# Binder Helices Against a Pyridoxamine 5'-Phosphate Oxidase-Like Domain

The target is the pyridoxamine 5'-phosphate oxidase putative domain-containing protein from unclassified Candidatus Accumulibacter.

Target sequence: MDHASELVLDAAQIDFVCGGVSISAASCRADGLPSLMRAVGCRVAADRRTLNVLLAATPGAGVLDDVRQSGAVAVVFSQPSTHRTLQIKGRDARVVPPEAGDAELAARYRDAFVDELRPLGYPEHVIRTVLGWPADDLVVLQFTAHALFVQTPGPRAGEALAEGGVGGGAGSAGSGGAR

Starting binder sequence: MEELVEKLYKEIIESRSEEDFFSVDLRDRFFNFAFLSGFSKEERREFLNKLKERASERGNEKAKKALEQIEKYL

The structures and the changes in binding described here are a computational model's predictions, not laboratory observations.

## Helix 2 over S24, A26 and Y122

Predict the consequence of V24F + N32T + L36V, three mutations along the binder's helix 2, for target engagement.

Probably much stronger engagement. V24 touches only the target's Y122, whereas F24 also reaches P80, F113 and L117. T32 keeps a hydrogen bond to S24 but gives up the one N32 makes to that residue's backbone. V36 still meets A26 and adds P34 and A74. A larger aromatic side chain at 24 plausibly helps, though the three mutations are not separated. All three are carried forward.

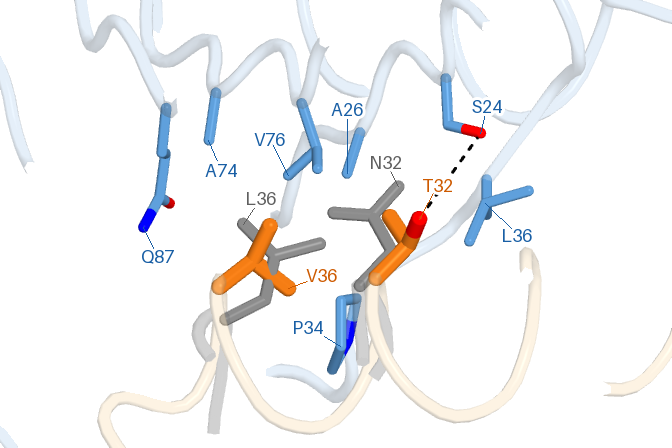
Close-up of N32T and L36V, with the old side chains gray, the new ones orange and the target's S24, A26, P34, L36, A74, V76 and Q87 blue. Each close-up shows one of several predicted models, with close polar atoms joined by dashes; a bond that most other predictions lack is treated as absent in the text.

## The R38 side of helix 2

Is E18V + D25W + E43I deleterious to binding of the target?

Yes, strongly so, by prediction. On helix 2, D25 forms a salt bridge with the target's R38; W25 has no lasting contact. In the loop before that helix, V18 loses E18's contact with V126. Position 43, on helix 3, touches nothing before or after. The binder also shifts, and T32 loses its hydrogen bond to S24. Losing the negative charge opposite R38 is a likely contributor. The best design so far stays unchanged.

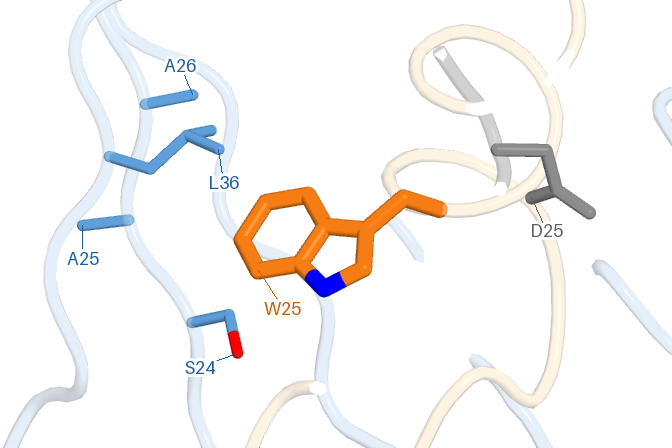
Close-up of D25W, with the old binder laid onto the new pose and the target's S24, A25, A26 and L36 shown.

With respect to the target, is the D25M + F35M variant of the binder predicted to bind more tightly than the best design so far?

No; predicted binding is much weaker. M25 lies against R38 and V130 but, being uncharged, cannot keep D25's salt bridge. Further along helix 2, M35 retains F35's contacts with V76, T85 and Q151 and adds F149, while the hydrogen bond from residue 35's backbone to Q87 disappears. The lost charge pairing is again a reasonable suspect, but not an isolated one. Neither mutation is kept.

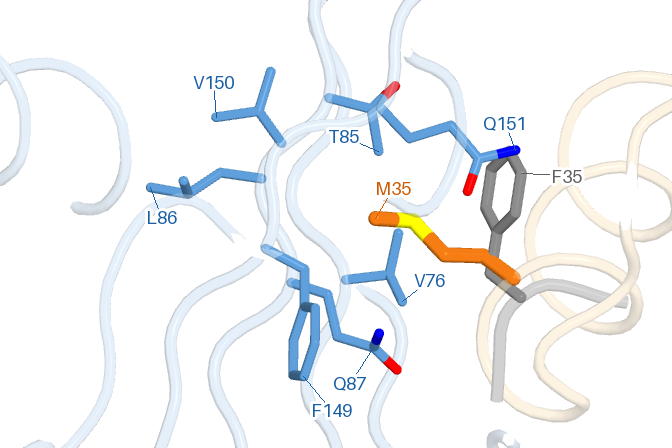
Close-up of F35M, with the target's V76, T85, L86, Q87, F149, V150 and Q151.

## The F113, V126 and V130 patch and its surroundings

State whether F21M + R27E, both on helix 2, is favourable or unfavourable for binding.

Unfavourable, according to the model. F21 sits against the target's F113, V126 and V130; here M21 finds no lasting contact. R27 only grazes P80 and H83, and E27 only grazes H83. The missing hydrophobic contacts at 21 may explain the loss, although the charge reversal at 27 could also contribute. F21 and R27 remain in the best design so far.

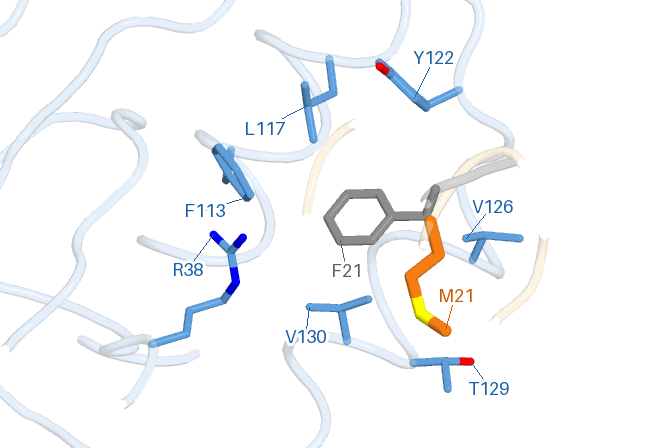
Close-up of F21M, with the target's R38, F113, L117, Y122, V126, T129 and V130.

Is the K7Y + E18Y + F35M variant predicted to be the better binder here?

No, it is predicted to be worse. On helix 1, K7 rests on the target's L33, while Y7 makes only glancing contact with R29, L33, P34 and S35. Y18 loses the loop's contact with V126. M35 still covers V76, T85 and Q151, but without the backbone hydrogen bond to Q87. The whole binder shifts, so the contacts do not single out a cause. The best design so far stands.

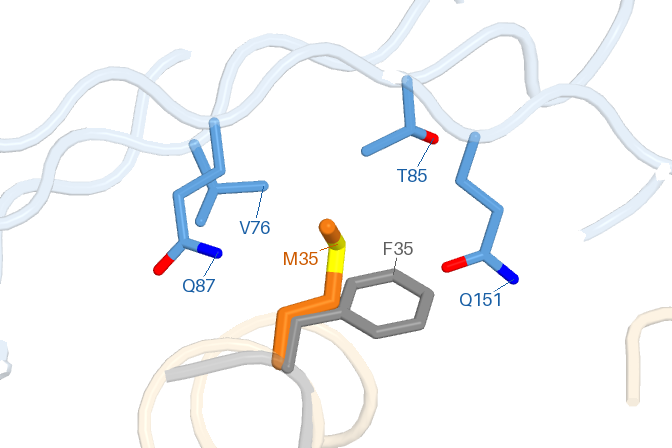
Close-up of F35M, with the target's V76, T85, Q87 and Q151.

Predict the consequence of F24I + T32H + F33L, all on helix 2, for target engagement.

Probably much weaker engagement. I24 keeps L117 and Y122 but loses F24's contacts with P80 and F113. H32 retains the hydrogen bond to S24 and gains others to the backbones of S24 and A74, and L33 still covers P34 and L36. Extra hydrogen bonds evidently do not rescue this candidate. The smaller, non-aromatic side chain at 24 may be part of the problem. None of the three is adopted.

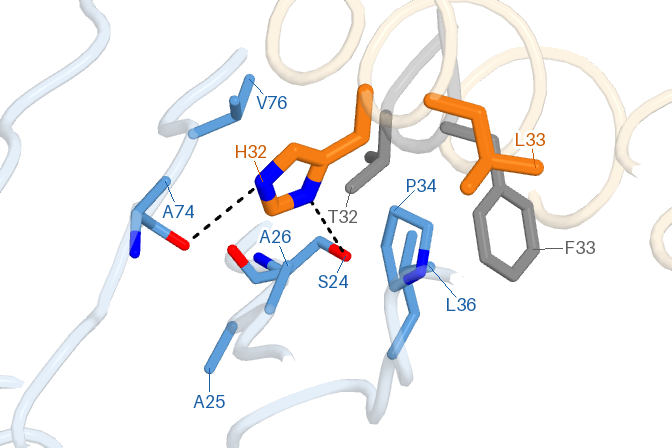
Close-up of T32H and F33L, with the target's S24, A25, A26, P34, L36, A74 and V76.

Is F24W + F33A deleterious to binding of the target?

Yes, and the predicted loss is large. W24 is still aromatic and still touches F113, L117 and Y122, but it exchanges P80 for R38. A33 keeps L36 and loses P34, as expected of a much smaller side chain. The pose moves too, and F21 gives up V130. Either the bulk at 24 or the cavity at 33 could be responsible. F24 and F33 stay.

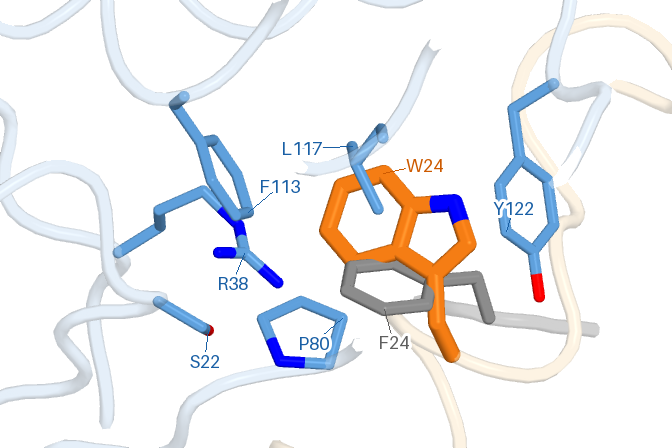
Close-up of F24W, with the target's S22, R38, P80, F113, L117 and Y122.

With respect to the target, is the K7E + F21M + V36I variant predicted to bind more tightly than the best design so far?

No; predicted binding is weaker. E7 forms a salt bridge with the target's R29 in place of K7's contact with L33. M21 again has no lasting contact, while I36 touches the same A26, P34 and A74 as V36. The pose shifts, and F24 leaves P80. Lost hydrophobic contact at 21 may outweigh the new charge pair, but the mutations are not separated. All three are dropped.

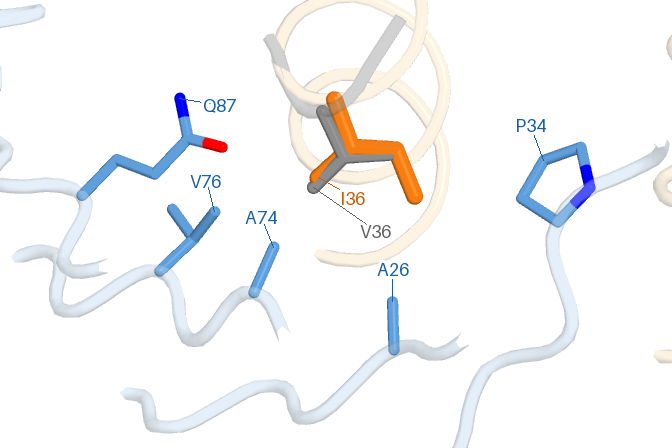
Close-up of V36I, with the target's A26, P34, A74, V76 and Q87.

## From S22 and R38 to Q151

State whether D25E + D28N + F35L, all on helix 2, is favourable or unfavourable for binding.

Unfavourable, by a wide predicted margin. E25 preserves the salt bridge with the target's R38. N28 preserves the hydrogen bond to S22, but it is neutral and loses D28's own salt bridge with R38. L35 only grazes V76 and Q87, far less than F35 covers. The pose shifts as well. The lost charge at 28 and the thinner contact at 35 are both plausible causes. The best design so far is unchanged.

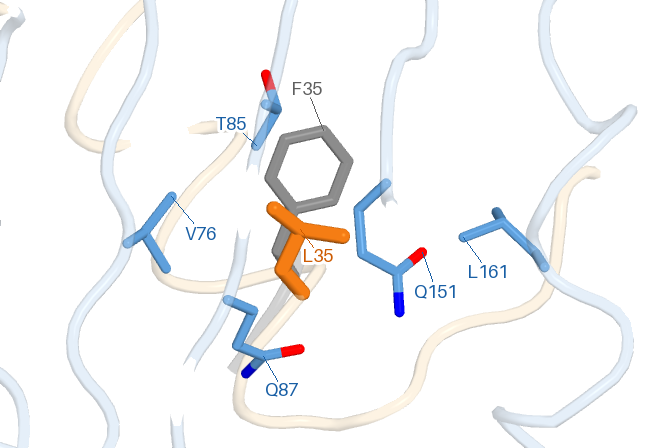
Close-up of F35L, with the target's V76, T85, Q87, Q151 and L161.

Is the F21M + F35I variant predicted to be the better binder here?

No, it is predicted to be comparable. This time M21 settles against L117, Y122, V126, I127 and V130, losing only F113. I35 keeps V76 and Q151 and touches Q87, but loses T85 and the backbone hydrogen bond. Methionine is hydrophobic and flexible, which may let it fill the site left by F21. With no gain predicted, neither mutation is carried forward.

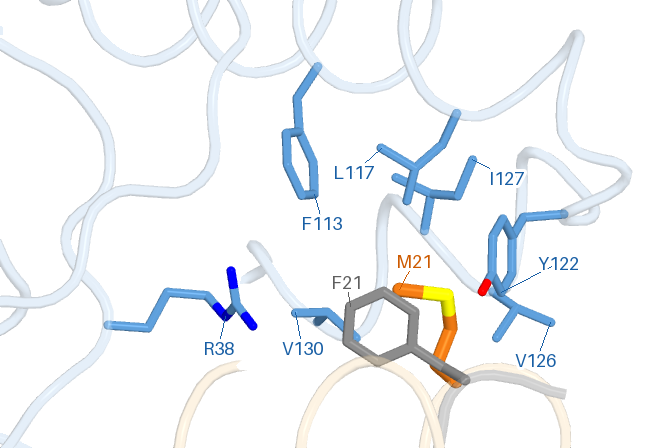
Close-up of F21M, with the target's R38, F113, L117, Y122, V126, I127 and V130.

## Helix 1, helix 2 and the A26–A74 surface

Predict the consequence of K7F + R27L + V36L for target engagement.

Probably much weaker engagement. The model does not settle on a trustworthy placement for this candidate, so its new contacts cannot be read. In the best design so far, K7 meets the target's L33, R27 grazes P80 and H83, and V36 covers A26, P34 and A74. All three mutations increase hydrophobic character or bulk, but the contacts cannot show which matters. None is retained.

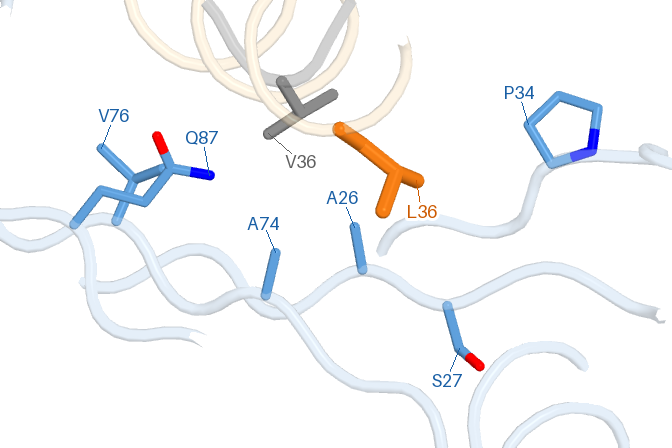
Close-up of V36L, with the target's A26, S27, P34, A74, V76 and Q87.

Is F24D + V36I + Y73F deleterious to binding of the target?

Yes, it is predicted to be. D24 makes a hydrogen bond to the target's Y122 but loses F24's hydrophobic contacts with P80, F113 and L117. I36 keeps V36's contacts and adds S27; on helix 4, F73 keeps H83 and adds P153. A charged side chain probably suits the greasy site at 24 poorly, although the pose also shifts. The best design so far holds.

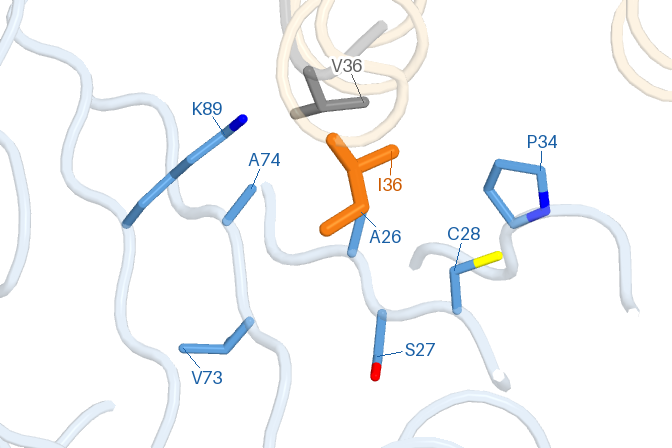
Close-up of V36I, with the target's A26, S27, C28, P34, V73, A74 and K89.

With respect to the target, is the K7A + F21L + V36I variant predicted to bind more tightly than the best design so far?

No; predicted binding is much weaker. A7 is too short to hold K7's contact with L33. L21 keeps V126 and V130 and trades F113 for Y122, while I36 reproduces V36's contacts. These modest changes do not fully explain so large a loss. K7, F21 and V36 are kept.

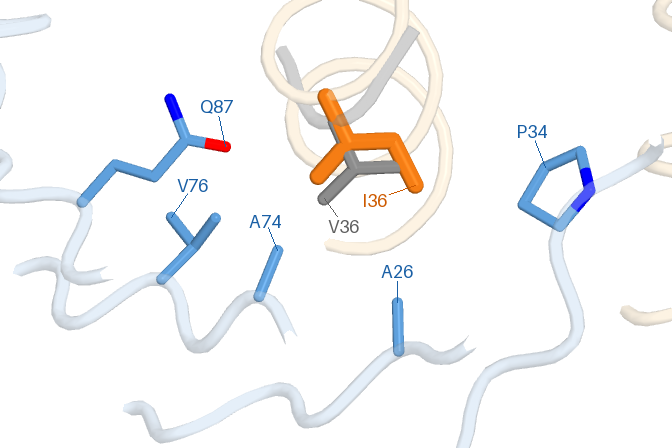
Close-up of V36I, with the target's A26, P34, A74, V76 and Q87.

State whether T32Q + V36L + Y73F is favourable or unfavourable for binding.

Strongly unfavourable, the model suggests. Q32 keeps its hydrogen bond to the target's S24, but L36 holds only P34, losing A26 and A74. F73 still meets H83. The pose shifts, and F35 leaves V76 and T85. Leucine's extra size may fit poorly beside the small alanines, but Q32 could also be at fault. Nothing is carried forward.

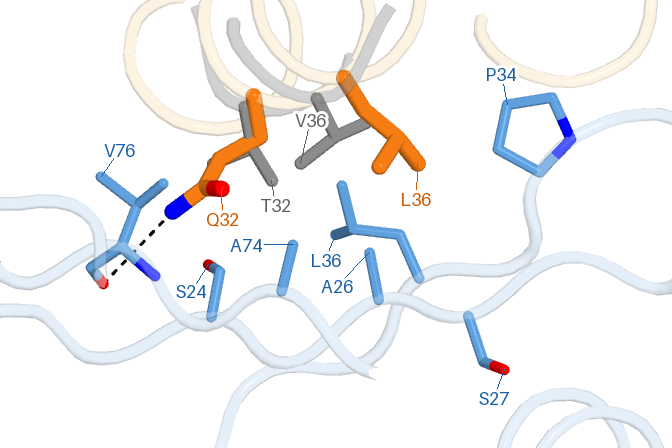
Close-up of T32Q and V36L, with the target's S24, A26, S27, P34, L36, A74 and V76.

## The S22–S24 strand and the L36 edge

Is the D25E + D28H variant predicted to be the better binder here?

No, it is predicted to be much worse. E25 again keeps its salt bridge with the target's R38. H28 hydrogen-bonds to both S22 and S24, yet loses D28's salt bridge with R38. As with N28, giving up the acid at 28 is a likely cost that hydrogen bonds do not repay, though D25E accompanies it both times. Both aspartates stay.

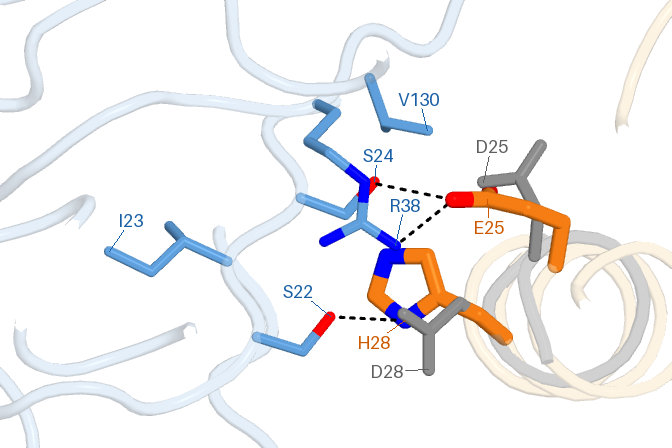
Close-up of D28H and D25E, with the target's S22, I23, S24, R38 and V130.

Predict the consequence of F21M + F33Y, both on helix 2, for target engagement.

Probably stronger engagement. M21 touches L117, Y122, V126 and V130, exchanging F113 for the first two. Y33 keeps F33's contacts with P34 and L36. Tyrosine retains the aromatic ring and adds a polar hydroxyl, which may suit this edge, but the contacts do not show where the gain arises. Both mutations are carried forward.

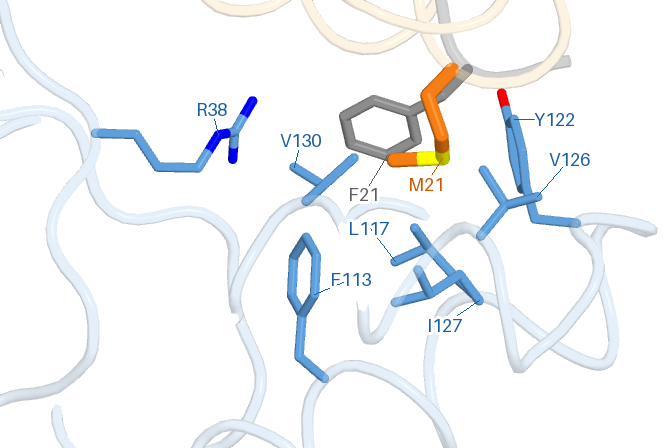
Close-up of F21M, with the target's R38, F113, L117, Y122, V126, I127 and V130.

## The assembled interface

The overall best design is the starting binder with F21M + V24F + N32T + F33Y + L36V, and it is predicted to bind far better than the start.

Final binder sequence: MEELVEKLYKEIIESRSEEDMFSFDLRDRFFTYAFVSGFSKEERREFLNKLKERASERGNEKAKKALEQIEKYL

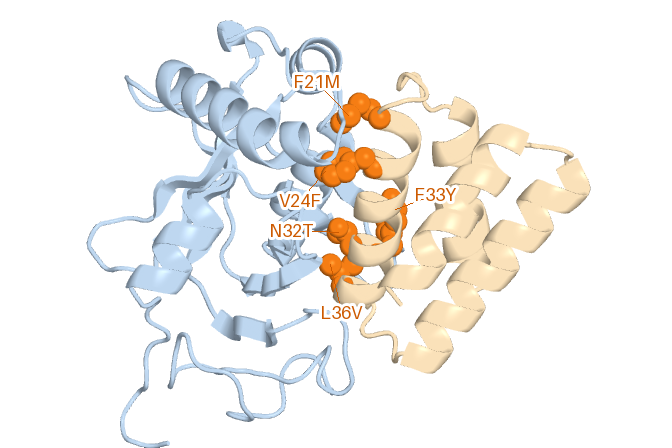
The whole final complex, with the target pale blue, the binder pale orange and the side chains that differ from the start as orange spheres.

The predictions favor a helix 2 that joins hydrophobic contact to acidic pairing. Position 24 favors phenylalanine against P80, F113, L117 and Y122; isoleucine, tryptophan and aspartate all appear in weaker candidates. Position 21 accepts phenylalanine or methionine, provided the side chain actually reaches the V126 and V130 patch. Position 33 favors an aromatic side chain over P34 and L36, with tyrosine present in the best design.

Acids at 25 and 28 face the target's R38. Replacing D25 with an uncharged residue, or D28 with asparagine or histidine, accompanies large predicted losses; glutamate at 25 keeps the salt bridge but is never tested alone. Threonine at 32 pairs with S24, and larger polar replacements bring no predicted benefit. Valine at 36 suits the small A26 and A74 surface better than leucine appears to, while isoleucine remains unresolved.

At 35, phenylalanine is the safest choice, with isoleucine possibly tolerated. On helix 1, K7 is best left against L33. What to avoid is trading these contacts for an isolated new hydrogen bond or salt bridge: several candidates gain one and are still predicted to bind less well.